The target is a bacterial transferase hexapeptide repeat containing protein.

Target sequence: MLLHSAIIIRFNRITQGLASRWRNFYYQMLGVKLHGYVWMRQIEITRNFQDIEIESNCALDQGVILLCSGEPLSHPKICIGSHTYINRNTFLDAIESLIIGNHCAIGPGCYITDHDHGLDPNLPPLAQPMVSKPTKIGNRVWIGANVTILKGVTIGSDTVVGAGSVVTKDLPERAIAVGVPAKVIKQRIYL

Starting minibinder sequence: SYNFVKNPPKGMRPFEIFLAMFAQQVLENGDIDKDETEVLLLLVKMFLTGDVGKYLIKKFEEKLA

Backbone model:
């Protein structure tokens, strides 16, 4: 490695590290509940900061969106457990309760929600009421790239969801699920 | 830990208060590397004085030891 390249690389590491530290300070000042250091690239949180709680040792990659809407509740609407990685451009969209457990890896470009709009044929889409149901991802879950997880879904711990899947119903623990809609194709066995 | 939020020392400018609060949070969060520590130590030395500055300098120097 050339000497000036090493200096530039070191400078970039320092600035990226300090930017992540600044984002922790900035979002905590705005009301996000952080329980330790969260490695943050450039993410998006624009409102309702107090509805978000993140445990220690998480990483939020570039372009991750955490969006909370609706009336205040007695509990946070988005909860992210410790040691969980959320990859680029994944969108968590909550009005009631969206929980991701500990030690999860969430692939890039995912959409995870706890709500939907009504389907009354007499109303245009923007006039439809919202319908919510809590969504929960357990511990040690691996979600592939470009997965959609719809409202009210519970994904059991130690489950893997294949890339490109649409999860419309609960998935049990220790499963491998794929497809649109996602179906269990294999049970995981630990040695 | 030194509580800057509740009792900011008299005479600190807003920038100095924010720098002190930021530096304190970084210390509390832990896992700061040597290069980040050196940059923050330089900033604290340049902009903070008095007991707040002395405290933070000591803490960052301990991280480099």
């Amino acid at each position: 490695m050339l000497l000036h390249s090493a200096i530039i690389i070191r400078f970039n590491r320092i600035t990226q590290g300090l930017a992540s530290r600044w984002r922790n300070f900035y979002y905590q000042m705005l009301g996000v509940k952080l329980h330790g250091y969260v490695w943050m690239r450039q993410i998006e949180i624009t409102r309702n900061f107090q509805d978000i709680e993140i445990e220690s040792n998480c990483a939020l990659d570039q372009g991750v969106i955490l969006l909370c809407s609706g009336e205040p509740l007695s509990h946070p609407k988005i909860c992210i457990g410790s040691h969980t990685y959320i990859n680029r451009n994944t969108f968590l969209d909550a009005i009631e309760s969206l929980i991701i457990g500990n030690h999860c890896a969430i692939g890039p470009g995912c959409y995870i929600t706890d709500h939907d709009h009504g389907l009354d044929p007499n109303l245009p889409p923007l006039a439809q009421p919202m319908v919510s149901k809590p969504t929960k991802i357990g511990n040690r879950v691996w979600i592939g790239a470009n997965v959609t997880i719809l409202k009210g879904v519970t994904i059991g711990s130690d489950t893997v969801v294949g890339a490109g899947s649409v999860v419309t119903k609960d998935l049990p623990e220790r499963a491998i699920a794929v497809g649109v809609p996602a179906k269990v194709i294999k049970q995981r066995i630990y040695l | 830990s030194y509580n800057f939020v509740k009792n900011p020392p008299k005479g600190m400018r807003p920038f100095e208060i924010f720098l002190a609060m930021f530096a304190q949070q970084v210390l509390e969060n832990g896992d700061i590397d040597k290069d980040e520590t050196e940059v923050l130590l330089l900033l604290v030395k340049m902009f903070l004085t008095g007991d707040v500055g002395k405290y933070l300098i000591k803490k960052f120097e301990e991280k480099l030891a």

All structures and changes in binding described here come from computation, not from measurement.

The first mutant carries Asp31→Val in a binder loop, and predicted binding is essentially unchanged. Like aspartate, valine hydrogen-bonds to target Arg21 through its backbone, which needs no particular side chain. It adds packing against target Tyr37, and binder Gln25 gains contact with target Asn24, but binder Gln25 and Gly30 each lose a hydrogen bond. These changes may offset one another, and the starting design is retained.

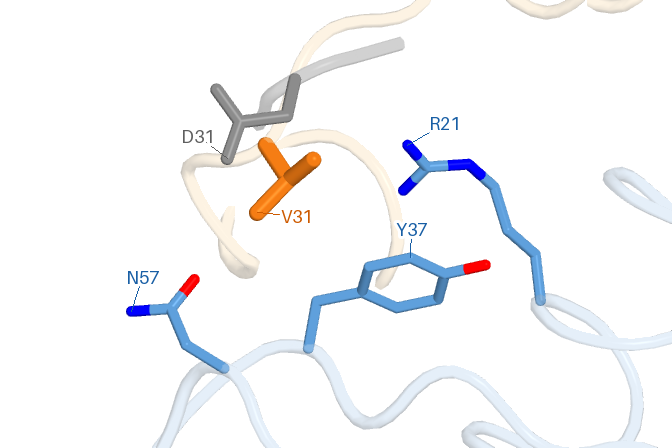
Asp31→Val near target Arg21, Tyr37 and Asn57, with the old side chain in gray, the new one in orange and target residues in blue. In every panel, a dashed line is a polar contact in that particular model; the text goes by what most predictions agree on, which may be fewer bonds.

Phe22→Gln, in the binder's first helix, is predicted to be severely damaging. The phenylalanine lies against target Arg21, Trp22 and Phe25, whereas the mutant cannot be placed reliably on the target. A polar amide is probably a poor substitute for a broad nonpolar ring beside two aromatic residues. Phe22 stays.

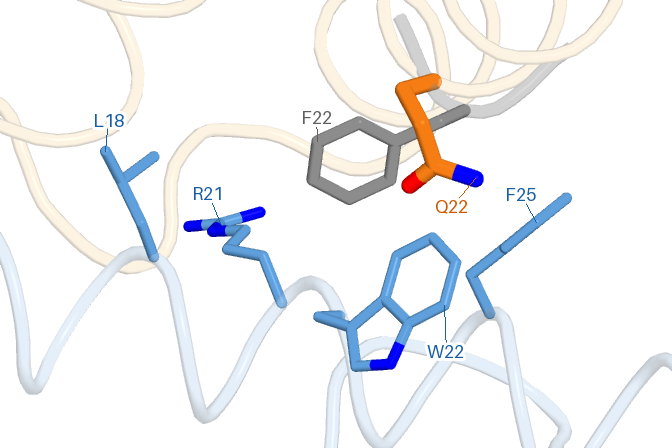
Phe22→Gln, overlaid on the earlier design's pose, with target Leu18, Arg21, Trp22 and Phe25.

Gln25→Asp, one turn further along that helix, gives a poorer predicted binder and is discarded. The glutamine packs against target Phe25 and hydrogen-bonds to both the backbone of that residue and target Gln28. With aspartate, the binding mode becomes uncertain. The side chain is both shorter and negatively charged, and this mutant alone cannot separate the two effects.

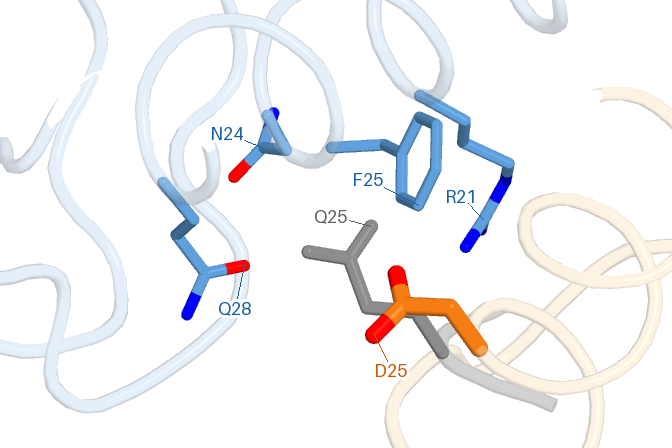
Gln25→Asp with target Arg21, Asn24, Phe25 and Gln28.

Gln25→Asn is predicted to be advantageous. Asparagine gives up the hydrogen bond to the backbone of target Phe25 but keeps the packing on that residue and the bond to target Gln28, which now also hydrogen-bonds to binder Asn29. Because asparagine and aspartate are similar in size, charge is the likelier cause of the preceding loss. This mutant becomes the best design so far.

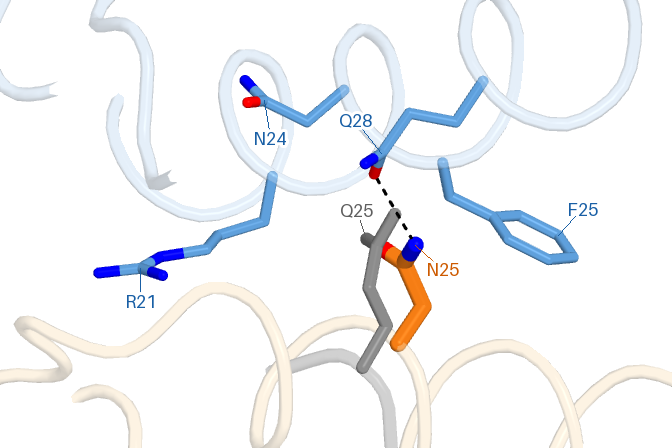
Gln25→Asn with target Arg21, Asn24, Phe25 and Gln28.

Asn29→Leu, at the end of the first helix, is predicted to strengthen binding. Both residues pack against target Tyr37 and form a backbone-to-backbone hydrogen bond with it. Leucine trades the hydrogen bond to target Gln28 for packing against target Asn24 and Gly36, while binder Met21 loses contact with target Met29. The wider nonpolar contact appears to outweigh these losses, and Leu29 is carried forward with Asn25.

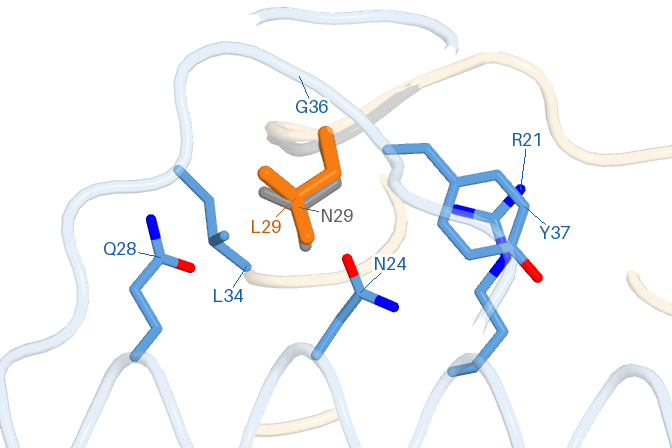
Asn29→Leu with target Arg21, Asn24, Gln28, Leu34, Gly36 and Tyr37.

With Gly53→Ala in the binder's third helix, predicted binding stays about the same. Alanine generally suits a helix better than glycine, but neither makes a persistent contact with the target here. Elsewhere, binder Met21 regains target Met29, and binder Asp31 loses the contacts it had by now formed with target Tyr37 and Asn57. The mutation is not adopted.

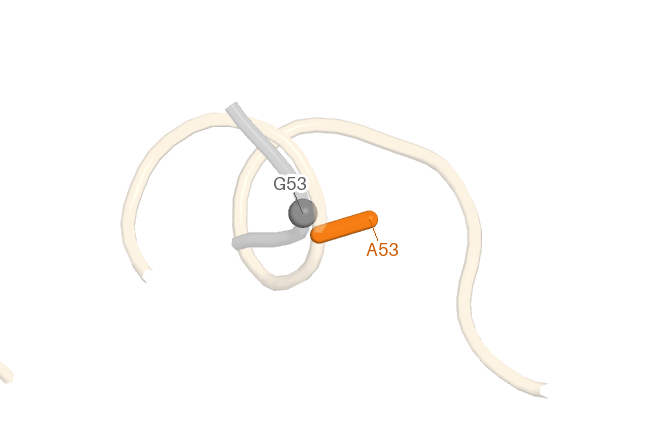
Gly53→Ala, with no target residue near enough to be shown.

Asp31→Ser is predicted to be tolerated. Serine preserves the backbone hydrogen bond to target Arg21 and the packing on Tyr37, but lacks the aspartate's hydrogen bond to target Asn57; binder Met21 again reaches target Met29. Neither the negative charge nor the bond to Asn57 seems essential. With no clear gain, Asp31 remains.

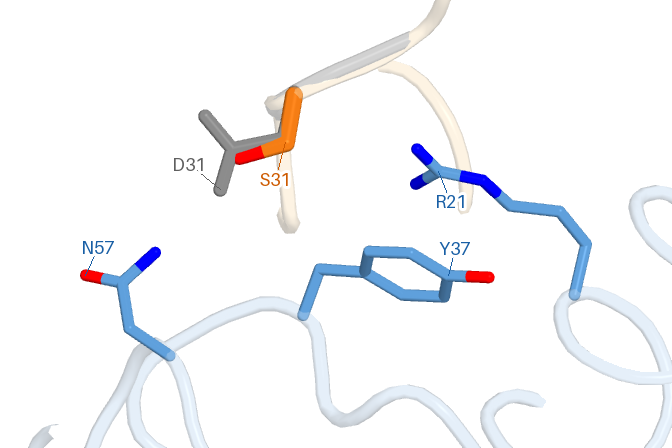
Asp31→Ser with target Arg21, Tyr37 and Asn57.

Asn25→Asp causes a large predicted loss and is dropped. Aspartate still packs against target Phe25 and hydrogen-bonds to Gln28. Binder Leu29 loses its backbone hydrogen bond with target Tyr37, although it gains packing on target Gln28, and binder Leu40 picks up target Leu18. These shifts hardly account for so large an effect. A more plausible cause is the cost of removing water from a carboxylate beside an aromatic ring, with no salt bridge to compensate.

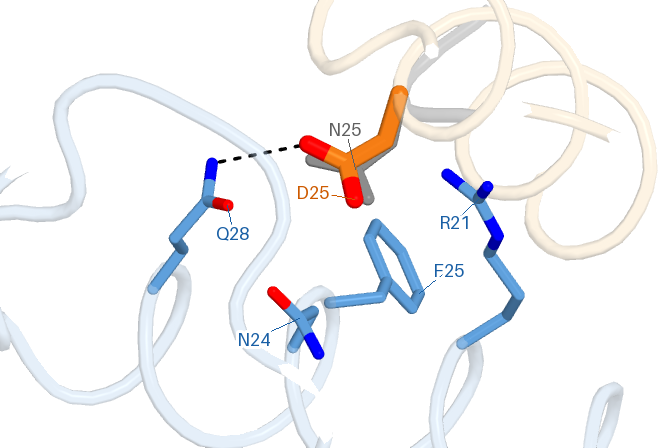
Asn25→Asp with target Arg21, Asn24, Phe25 and Gln28.

Arg13→Gln, in a loop before the binder's first helix, makes no appreciable difference to predicted binding. Neither side chain has a lasting contact with the target, so removing this positive charge presumably matters little to the interface. The arginine is kept.

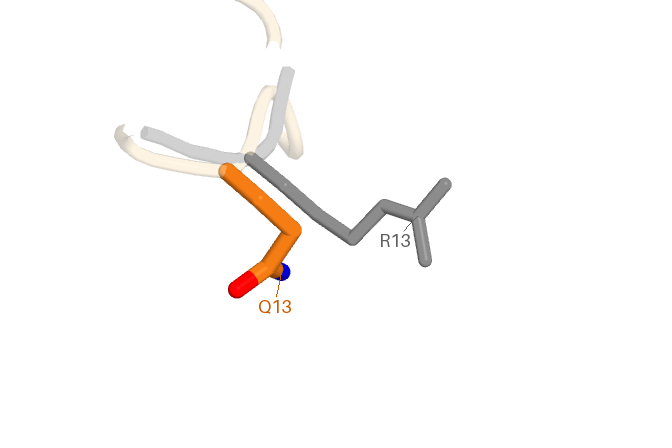
Binder Arg13→Gln, with no target residue within range to be drawn.

Predicted binding is sharply reduced by Phe22→Glu. As with glutamine, no dependable arrangement of the complex emerges to replace the ring's packing on target Arg21, Trp22 and Phe25. Glutamate could in principle pair with the arginine, but the result suggests that this site needs nonpolar surface much more than a complementary charge. The mutation is set aside.

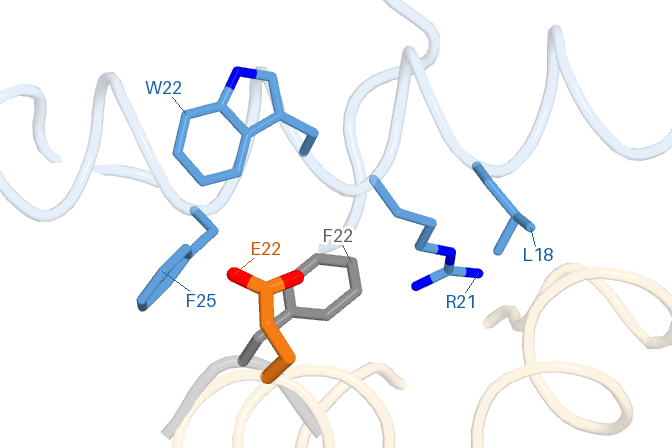
Phe22→Glu, superimposed on the earlier design's pose, with target Leu18, Arg21, Trp22 and Phe25.

Asp31→Leu is predicted to weaken binding and is not kept. Leucine retains the backbone hydrogen bond to target Arg21 and the packing on Tyr37, losing only the bond to Asn57. Serine loses that bond without penalty, so the contacts do not explain the difference. Since valine is also tolerated, albeit in the starting design, the greater size of leucine may be what fits this loop poorly.

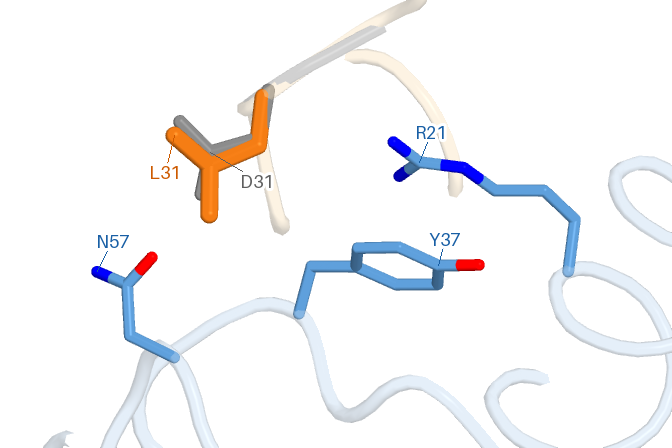
Asp31→Leu with target Arg21, Tyr37 and Asn57.

Phe18→Thr, early in the first helix, yields a better predicted binder. In the best design so far, the phenylalanine packs against target Trp22 and Phe25; threonine touches only Trp22. Binder Met21 recovers its contact with target Met29, but it also does so in mutants with no predicted gain, so the contacts offer no clear explanation. A smaller side chain may let the helix settle more comfortably against the target's rings. Thr18 joins Asn25 and Leu29 in the best design so far.

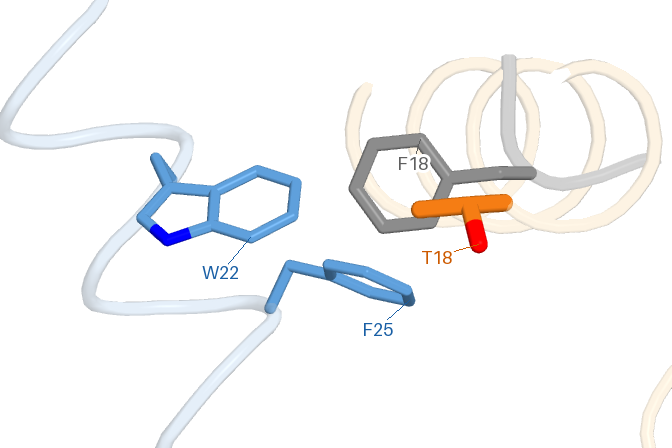
Phe18→Thr with target Trp22 and Phe25.

Phe22→Val brings a predicted loss. Valine still packs against target Trp22 and Phe25 but no longer reaches Arg21, and binder Thr18 loses its contact with target Trp22. The setback is milder than with glutamine or glutamate, suggesting that nonpolar character preserves part of the interaction, while the full ring is needed to span all three target residues. Phe22 is again retained.

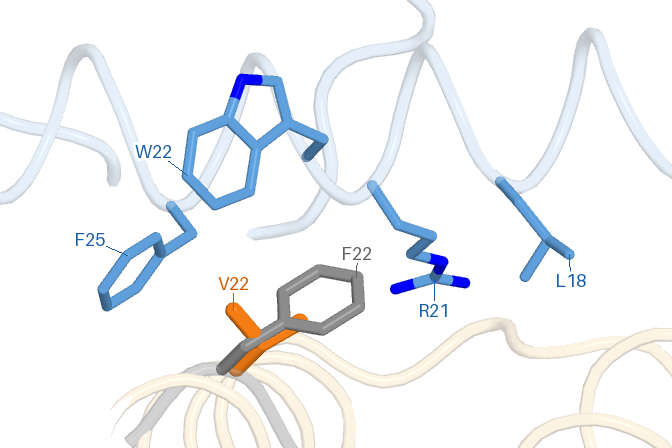
Phe22→Val with target Leu18, Arg21, Trp22 and Phe25.

For Glu36→Gln, in the binder's second helix, predicted binding is effectively unchanged. Glutamate packs against target Gly17 and Leu18 and forms a salt bridge with Arg21. Glutamine loses the Gly17 contact but stays on Leu18 and hydrogen-bonds to Arg21. A neutral partner for the arginine thus appears sufficient, though no better, and Glu36 stays in place.

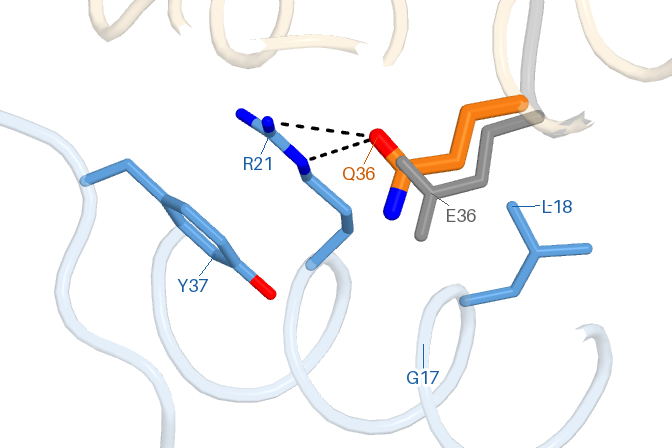
Glu36→Gln with target Gly17, Leu18, Arg21 and Tyr37.

Ile32→Val, in the loop between the binder's first two helices, is predicted to be tolerated. Both side chains only graze target Arg21, so trimming one carbon probably costs little. The neighboring binder Asp33 loses a salt bridge with target Arg13, without an evident penalty. The mutation is not carried forward.

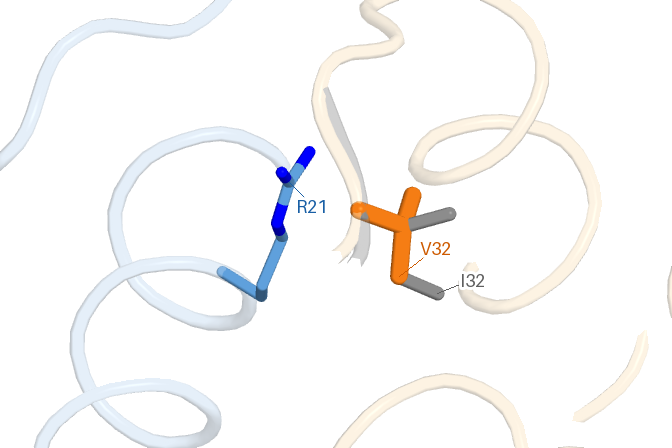
Ile32→Val beside target Arg21.

Ile32→Asp likewise leaves predicted binding much as it was. Aspartate has the same marginal contact with target Arg21 and forms no salt bridge with it. Tolerance of both a nonpolar and a charged replacement suggests that this side chain contributes little to the interface. Ile32 remains.

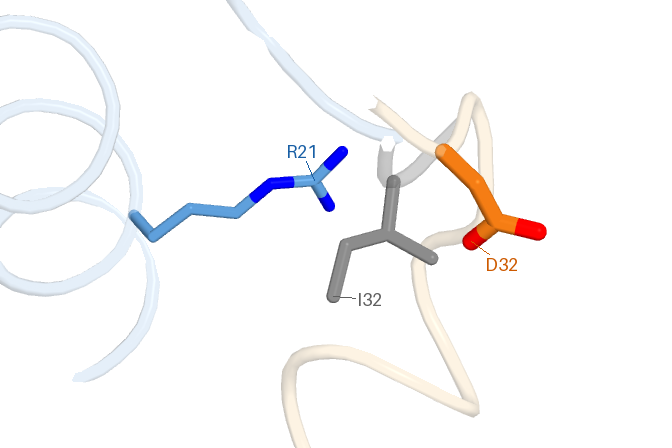
Ile32→Asp beside target Arg21.

Asn25→Thr is neither a better nor a poorer predicted binder. Threonine keeps the packing against target Phe25 but makes no hydrogen bond to Gln28, while binder Leu29 gains contact with target Leu34. The bond to Gln28 therefore seems dispensable when another small, neutral side chain occupies the site. The best design so far keeps Asn25.

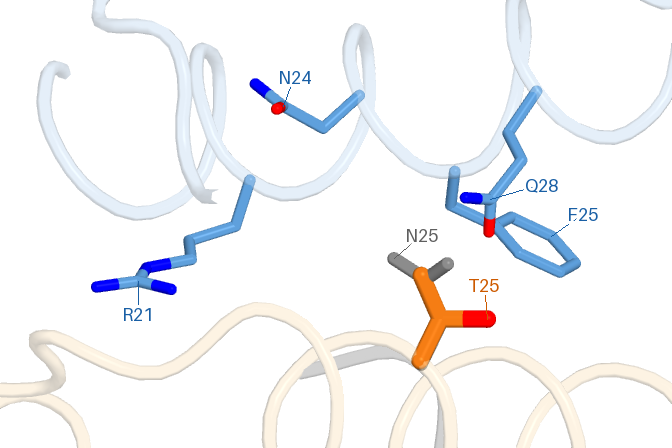
Asn25→Thr with target Arg21, Asn24, Phe25 and Gln28.

Asn25→Glu is predicted to be strongly damaging and is discarded. Like asparagine, glutamate packs against target Phe25 and hydrogen-bonds to Gln28, so the contacts alone do not reveal the cause. Both acidic residues fare badly here, whereas the neutral ones do better, which points to negative charge as the main liability.

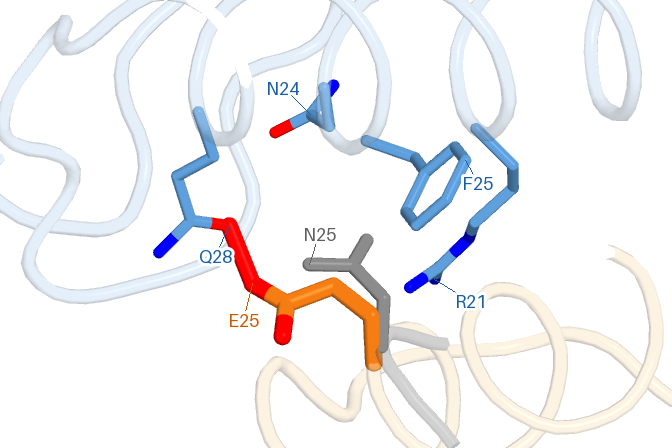
Asn25→Glu with target Arg21, Asn24, Phe25 and Gln28.

The best design overall combines Phe18→Thr, Gln25→Asn and Asn29→Leu. It is a far better predicted binder than the starting design, and its interface is modelled with confidence.

Final sequence: SYNFVKNPPKGMRPFEITLAMFAQNVLELGDIDKDETEVLLLLVKMFLTGDVGKYLIKKFEEKLA

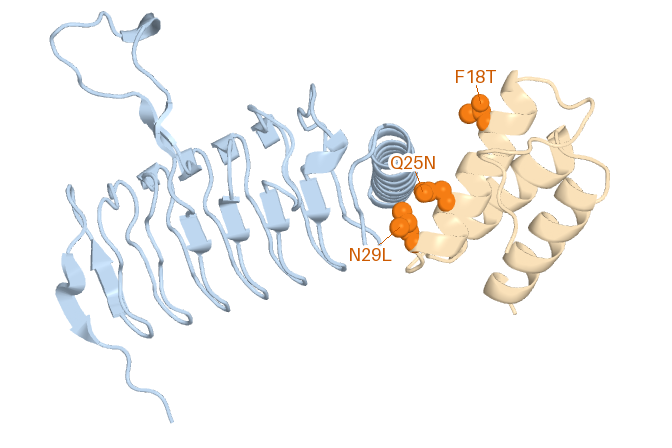
The final complex, with the target in pale blue, the binder in pale orange and the side chains that differ from the start as orange spheres.

Against this target, the predictions favor a binder helix that covers target Trp22, Phe25 and the neighboring Arg21 with uncharged side chains. Binder position 22 does best with the large nonpolar ring of phenylalanine, flanked by Met21 on target Phe25 and Met29 and by Val26 on target Arg21. More bulk is not always favored: binder position 18 prefers threonine to phenylalanine, and position 25 suits a small neutral residue such as asparagine or threonine. At binder position 29, leucine is preferred to asparagine and packs against target Asn24, Gly36 and Tyr37.

The binder's following loop and second helix complete the modelled interface. The backbones of Gly30 and Asp31 hydrogen-bond to target Arg21, which can also pair with either glutamate or glutamine at binder position 36. Binder Asp33 and Asp35 form salt bridges with target Arg13, Asp35 also pairs with target Arg10, and binder Val39 and Leu40 cover target Leu18, although these four binder positions were not varied. The substitutions tried at binder positions 13, 32 and 53 matter little. The predictions argue against polar or small residues at binder position 22, leucine at position 31, and negative charge at position 25, even where the hydrogen bond to target Gln28 survives.